# Side-chain swaps in a minibinder against a DUF5634 family protein

The target was a DUF5634 family protein from Bacillales.

Target sequence: MEFQSREEVIRDLQKQMPSIMDEFDVEEIGVYEEEGEGNHYYMGYTVRKNGHVYMINTPYVKNDKKELTQAEETWTIQEEEGESKGYRSLNEVFQKINEKTLH

Starting binder sequence: MRRAKRLIYILFDLLREARENGDPEKAERYTRKAIPIVRKVLEKEKDEEERRFFEAMLDFLERLLENGDVDPEEFEDFFDFVMRFRRFVRLERQ

In silico complex, binder last:
């Protein structure tokens, strides 16, 4: 697993924002970060799509130099009504989000 | 507590959308839902910078509820404050 600085991870997430917006037809997207318990750290996106707001995130861990690597390559979707976990990619995340917005 | 903070951000963003769509009933509902969650976070939060942030948010939400509305520019300024405090970098479609 390759460790990166916090700033490098944020830049990588920011760099993906235009592609995510275009590929998944997102209206607004923002980078989100949050410290967790112990050495855990969470990063991802706040997303507005079809009048709904989602916070999607994936867990990281910090090493002794406070550099980050993904703890798991899974994403969590949180919305007003609750959260769901275990998505293996952004494609799976947005597939689920699209299912919710079509109803 | 992290789940509660995320829910607060989600509710605030939904509040913004309700205002943009001209739906005051939804805006009031989101505001009413967010207030007790912010209070619960403040009961447990020990970091002074975090506390000041959520106190400002609580004050803003309570003013929204009492006055029924605020100027759209005032709301957007506070929303931008929230985004900058959390270091959110945002991109919107034009």
């Amino acid at each position: 697993m390759e460790f990166q600085s916090r700033e490098e991870v944020i830049r990588d997430l920011q760099k993906q924002m235009p592609s995510i917006m275009d590929e998944f037809d997102v209206e607004e997207i923002g980078v989100y970060e949050e410290e967790g318990e112990g050495n855990h750290y969470y990063m991802g996106y706040t997303v507005r799509k079809n009048g709904h707001v989602y916070m999607i995130n994936t867990p990281y861990v910090k090493n002794d130099k406070k550099e980050l690597t993904q703890a798991e390559e899974t994403w969590t979707i949180q919305e007003e009504e609750g959260e769901s976990k275990g998505y293996r990619s952004l494609n799976e995340v947005f597939q689920k989000i699209n299912e919710k917005t079509l109803h | 507590m992290r789940r509660a903070k995320r829910l607060i951000y989600i509710l605030f963003d939904l509040l913004r959308e309700a205002r943009e769509n001209g739906d005051p009933e939804k805006a009031e509902r989101y505001t009413r839902k967010a207030i007790p969650i912010v209070r619960k976070v403040l009961e447990k939060e020990k970091d002074e910078e975090e506390r000041r942030f959520f106190e400002a948010m609580l004050d803003f939400l309570e003013r929204l509820l009492e006055n029924g509305d605020v100027d759209p520019e005032e709301f957007e300024d506070f929303f931008d404050f929230v985004m900058r405090f959390r270091r959110f970098v945002r991109l919107e479609r034009q």

All structures and binding outcomes described here were computed, and none was measured.

## 1. R93F

The R93F mutant was predicted to bind more weakly than the starting design. In the binder's C-terminal loop, R93 had formed a salt bridge with target D25, lain against M21 and E27, and hydrogen-bonded to the backbone of M21 and V26. Its own backbone had paired with that of target E27. Phenylalanine offers neither charge nor side-chain hydrogen bonds, but the mutant could not be placed reliably on the target, leaving the cause uncertain. The swap was dropped.

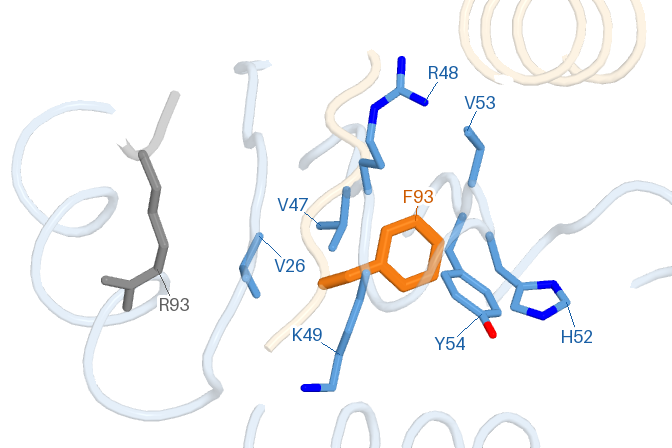
R93F overlaid on the earlier pose, with the old side chain in gray, the new one in orange and target residues, including V26, R48 and V53, in blue. Throughout, dashed lines are the polar contacts of just the one model drawn; the description keeps to bonds found in a majority of the models.

## 2. F88Q

Computed binding went down with F88Q. F88, in the binder's strand, had rested against target Y32, and the mutant gave no dependable bound structure. A flexible, polar glutamine was probably a poor substitute for a flat ring on this part of the target's sheet. The starting design remained the best design so far.

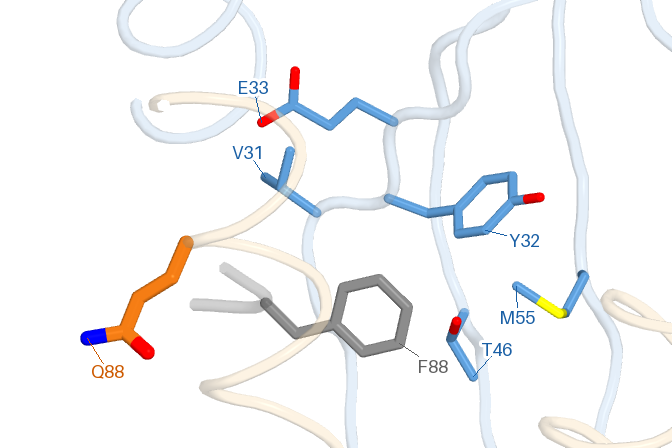
F88Q superimposed on the earlier pose, with target V31, Y32, E33, T46 and M55.

## 3. L91I

L91I produced a predicted gain and was carried forward. In the binder's strand, L91 had paired its backbone with target I29 while its side chain met M17, P18 and M21 on a target helix. Isoleucine preserved these interactions and also packed against I29. Nearby, binder R90 came into contact with target G30 and binder R93 with target D25, although binder E17 now lay near the like-charged target E27. Isoleucine's β-branched shape favors strands and may also have fitted this hydrophobic patch more closely.

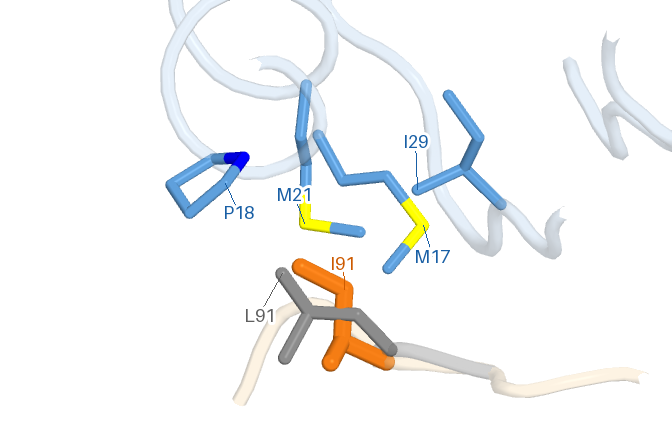
L91I among target M17, P18, M21 and I29.

## 4. R16T

Adding R16T to the L91I design caused a large predicted loss, and the swap was not kept. From the binder's first helix, R16 had made a salt bridge with target E28, despite lying close to the positive target R48. The mutant's position on the target was uncertain. Threonine is short, neutral and less suited to helices, so the lost salt bridge plausibly outweighed any relief from repulsion.

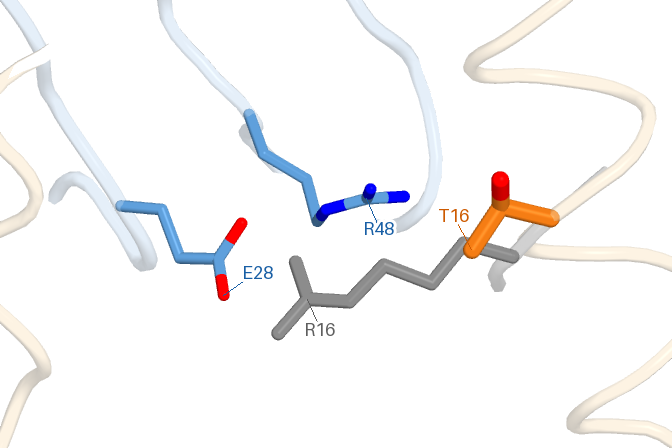
R16T beside target E28 and R48.

## 5. R6E

The R6E mutant was a far poorer predicted binder than the best design so far and was discarded. Binder R6, in the first helix, had formed salt bridges with target E34 and E83, hydrogen-bonded to Q78, and lain against Y32, M55 and Q78. No reliable complex emerged for the mutant. Reversing the charge would put a carboxylate between target glutamates, probably turning attraction into repulsion.

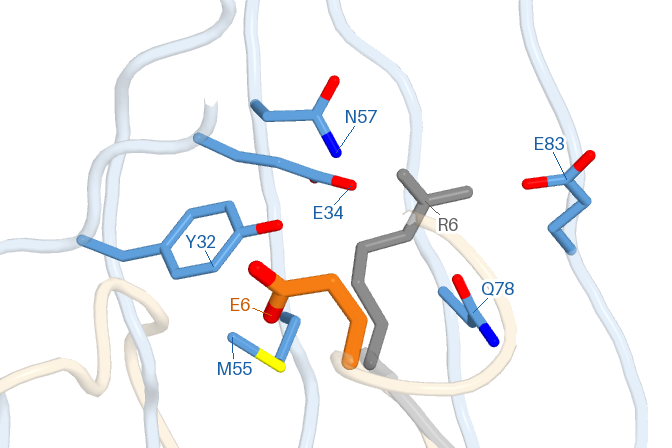
R6E overlaid on the earlier pose, with target Y32, E34, M55, Q78 and E83.

## 6. I91M

I91M was predicted to be harmful, so isoleucine stayed. Binder I91 had occupied the patch formed by target M17, P18, M21 and I29, whereas the methionine mutant had no well-defined binding mode. Leucine, isoleucine and methionine are all hydrophobic and similar in size, which suggested that shape and strand preference distinguished them here.

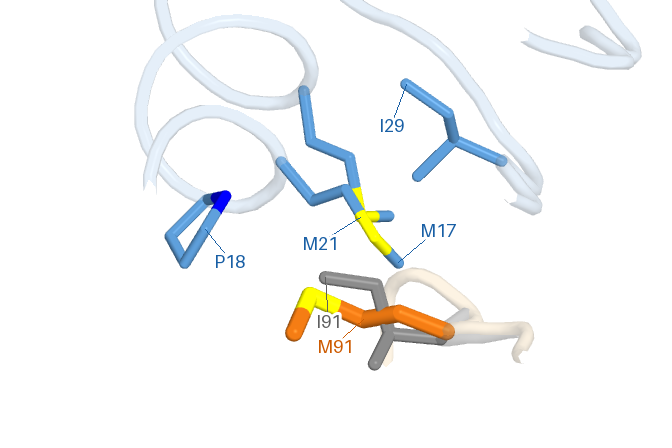
I91M with target M17, P18, M21 and I29.

## 7. F88H

With F88H, the binder was predicted to bind more tightly, and this mutant became the best design so far. The strand residue exchanged its contact with target Y32 for contacts with G30 and T46 and a hydrogen bond to the V31 backbone. Binder R87 gained a salt bridge with target E33, and binder L14 reached target H52. The salt bridge from binder D13 to target R48 was among the interactions lost. Polarity alone seemed insufficient, given the result with glutamine, so histidine may have helped by combining a flat ring with hydrogen bonding.

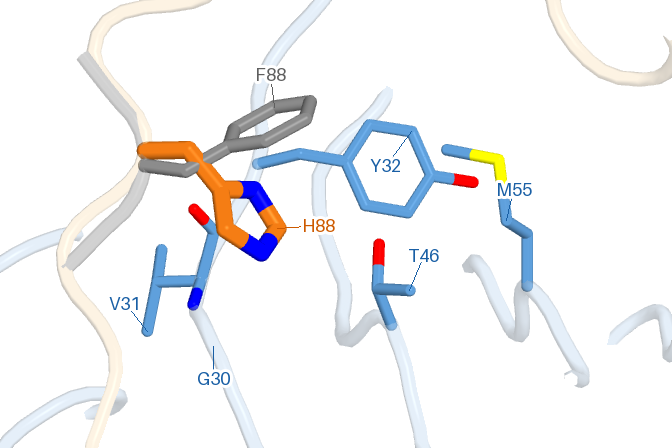
F88H near target G30, V31, Y32, T46 and M55.

## 8. R86I

Computed binding fell sharply when R86I was added to the L91I + F88H design, and arginine was retained. In the loop before the binder's strand, R86 had hydrogen-bonded to target T46, whereas isoleucine only grazed E33. Binder H88 also lost its hydrogen bond to target V31, and binder L14 its contact with target H52, although binder D13 regained its salt bridge with target R48. This polar site appeared to suit a long, hydrogen-bonding side chain better than a short hydrophobic one.

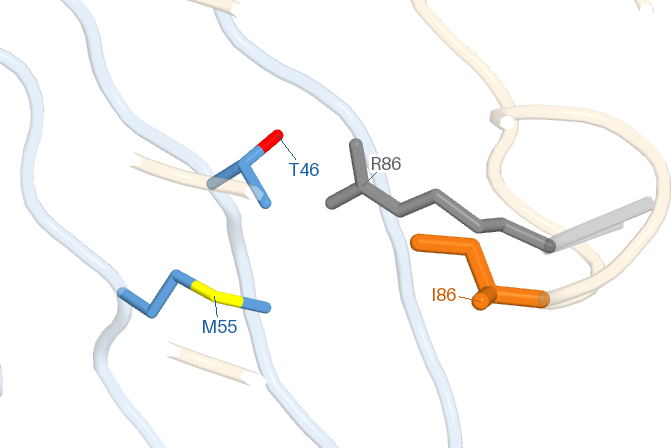
R86I with target T46 and M55.

## 9. R93H

R93H was predicted to be strongly harmful and was set aside. Binder R93 had still bridged to target D25 while contacting M21 and E27, and the mutant yielded no trustworthy placement. Histidine is shorter than arginine and mostly neutral. Together with R93F, the result could have reflected either a need for positive charge or a poor fit for rings at this loop position.

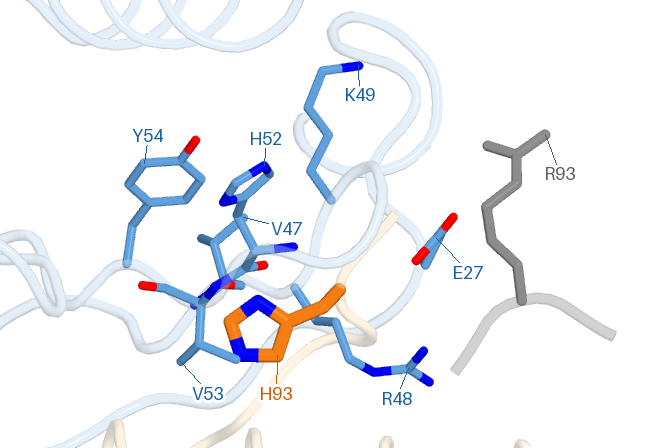
R93H superimposed on the earlier pose, with target residues including E27, R48, H52 and V53.

## 10. E17I + D47N

The double mutant E17I + D47N was a better predicted binder, and both swaps were carried forward. E17, in the binder's first helix, had touched target G51 and formed a salt bridge with R48, but had also sat near the negative E27. Isoleucine lay against target R48 without that repulsion, and binder E20 took over the salt bridge. Binder residue 47, in a loop, had no lasting contact with the target before or after. The contacts pointed toward position 17, but the effects of the two swaps could not be separated.

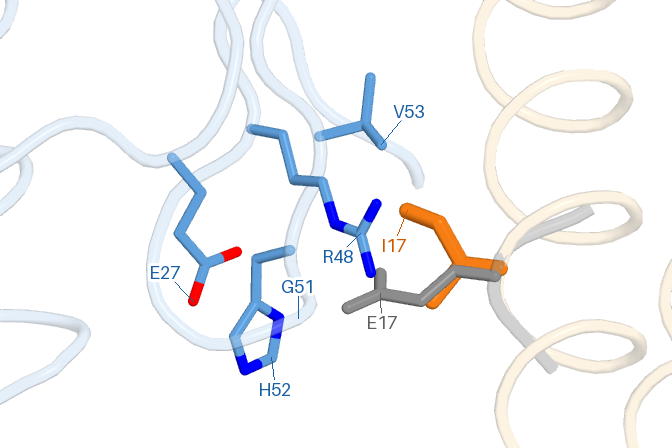
E17I with target E27, R48, G51, H52 and V53.

## 11. L14F

L14F led to a large predicted loss relative to the best design so far. L14, in the binder's first helix, had fitted against target V53 and E80. The mutant could not be positioned with confidence, so its contacts were unknown, but the rigid phenyl ring may have been too bulky for the space. Leucine was kept.

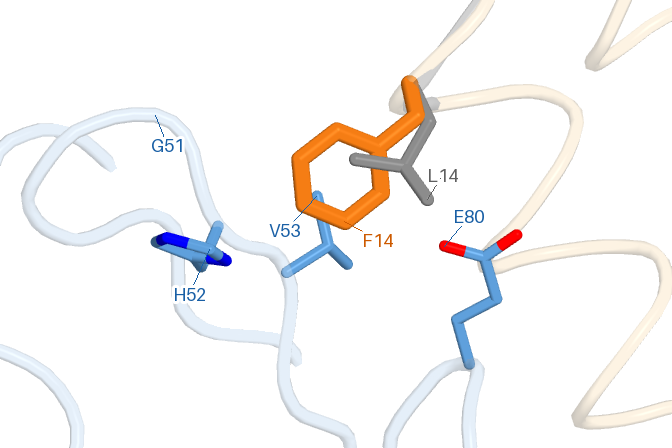
L14F overlaid on the earlier pose, with target G51, H52, V53 and E80.

## 12. L14E

The L14E mutant was predicted to bind much more weakly and was dropped. Glutamate still touched target V53 and added a hydrogen bond to its backbone, but no longer contacted E80. Further along the helix, binder R6 lost its hydrogen bond to target Q78 and its salt bridge with E83. A negative charge beside target V53 and E80 was probably costly, and a new hydrogen bond from binder R86 to the target E33 backbone did not compensate. Both swaps at position 14 were consistent with a preference for a medium-sized aliphatic side chain.

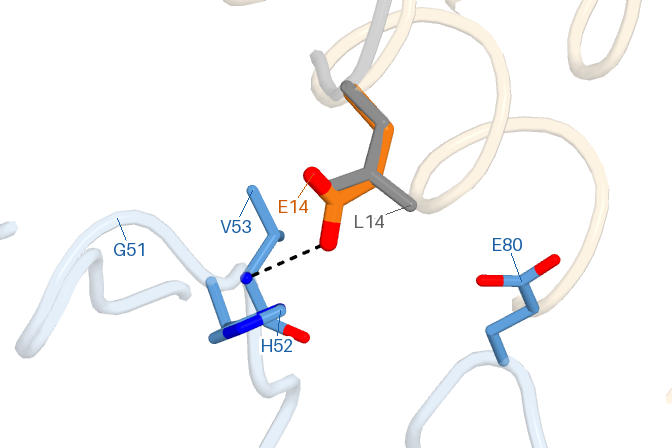
L14E beside target G51, H52, V53 and E80.

## 13. V89G

Computed binding went up with V89G, which joined the best design so far. Glycine gave up valine's contact with target Q14 but maintained the strand's backbone pairing with V31. In the preceding binder loop, R86 gained packing and a backbone hydrogen bond with target E33, while binder R87 settled against target Y32 and was no longer near the positive target R6. Binder H88 lost its contact with target G30 and its side-chain hydrogen bond to V31. Glycine usually destabilizes strands, but here its flexibility may have let the adjoining loop extend the pairing along the target's sheet.

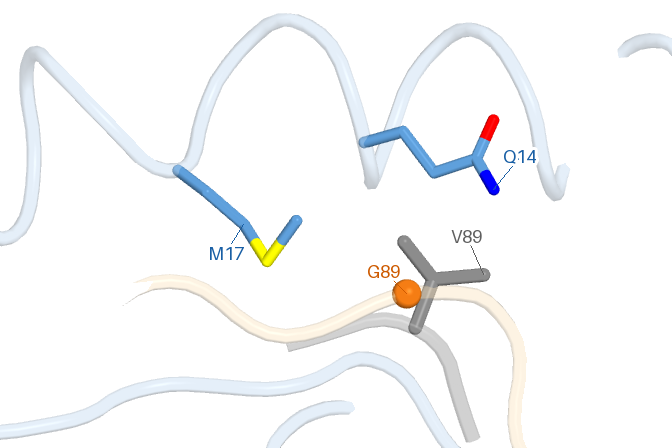
V89G near target Q14 and M17.

## 14. I17F + P36K

I17F + P36K made a much poorer predicted binder, and neither swap was retained. Phenylalanine preserved the contact with target R48 and added G51, while position 36, in the binder's second helix, had no persistent target contact in either form. Along the first helix, R2 reached target G36, but R3 lost its salt bridge with target E83, R6 its contact with target M55, and I10 its contact with target E80. The larger ring might have displaced this helix, or replacing the proline might have altered the binder's fold. Neither swap could be blamed alone.

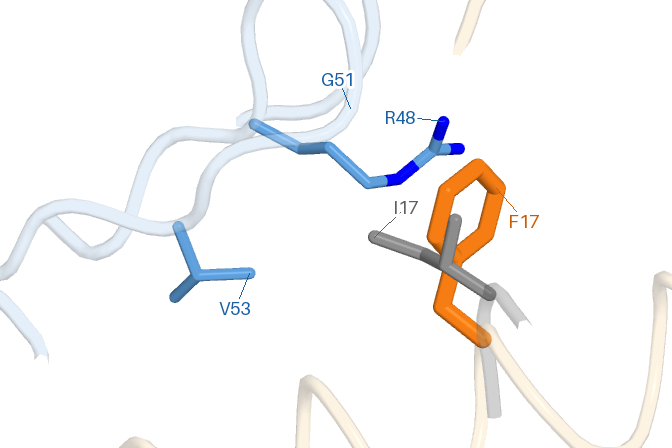
I17F with target R48, G51 and V53.

## 15. I17D

A large predicted loss followed I17D, so isoleucine remained. Aspartate touched target R48 and formed a salt bridge with it, but binder E20 lost its own bridge to that residue. Elsewhere, binder R87 gained a hydrogen bond to target T46. The swap thus traded one ion pair for another, probably at the cost of desolvating a short charged side chain that is also unfavorable in helices.

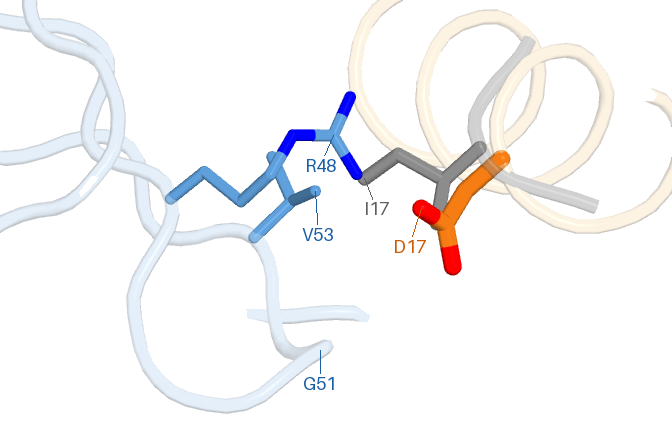
I17D beside target R48, G51 and V53.

## 16. R93I

R93I was predicted to be harmless, leaving computed binding about the same, and was not adopted. Isoleucine lost the salt bridge with target D25 and the hydrogen bond to V26, but kept the packing against M21 and E27 and the backbone pairing with E27. Positive charge therefore appeared dispensable here. The losses with phenylalanine and histidine more likely reflected ring shape, although those swaps were made in earlier designs.

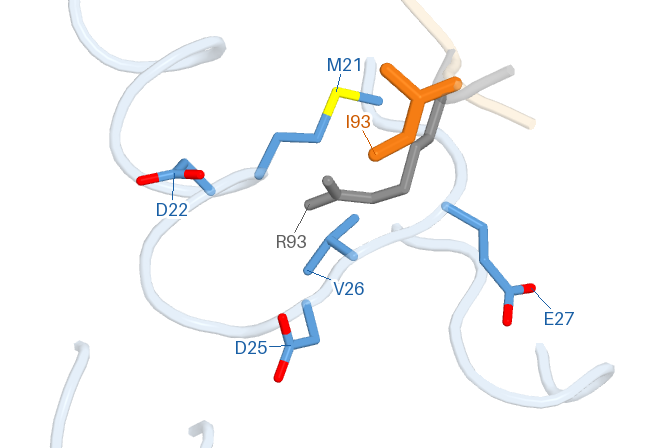
R93I with target M21, D22, D25, V26 and E27.

## Final design and target preferences

The best design overall was mutant 13, which carried E17I + D47N + F88H + V89G + L91I. It was predicted to bind far more tightly than the starting design, and its interface was modelled with confidence.

Final binder sequence: MRRAKRLIYILFDLLRIARENGDPEKAERYTRKAIPIVRKVLEKEKNEEERRFFEAMLDFLERLLENGDVDPEEFEDFFDFVMRFRRHGRIERQ

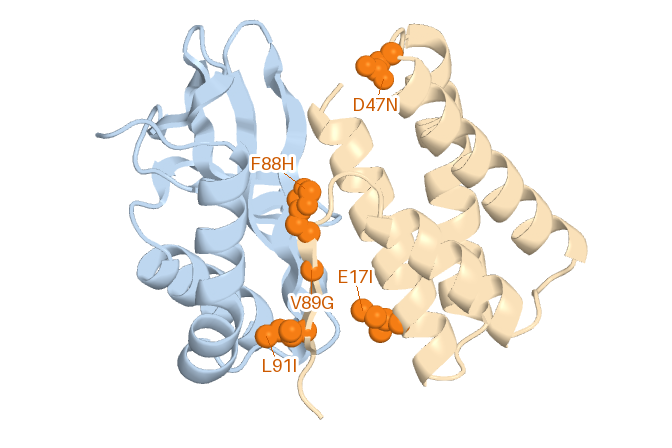
The whole final complex, with the target in pale blue, the binder in pale orange and the side chains that differ from the start as orange spheres.

The predictions favored a binder that paired its C-terminal backbone with target E27, I29, V31 and E33. Along this segment, they preferred isoleucine to leucine or methionine at position 91, facing target M17, P18, M21 and I29, and glycine to valine at 89. Histidine was preferred to phenylalanine or glutamine at 88, where in the final model it lay against target I10, V31 and E33 and hydrogen-bonded to E33. Arginine was favored at 86, while position 93 accepted arginine or isoleucine.

On the binder's first helix, the predictions favored arginine at position 6, facing target E34 and E83, and at 16, facing target E28. Aliphatic side chains covered the target surface around R48, V53 and M55, namely leucine at 14, isoleucine at 17 and the untested isoleucine at 10. The predictions argued against acidic residues at binder positions 6, 14 and 17, aromatic rings at 14 and 93, and short neutral replacements for the arginines at 16 and 86.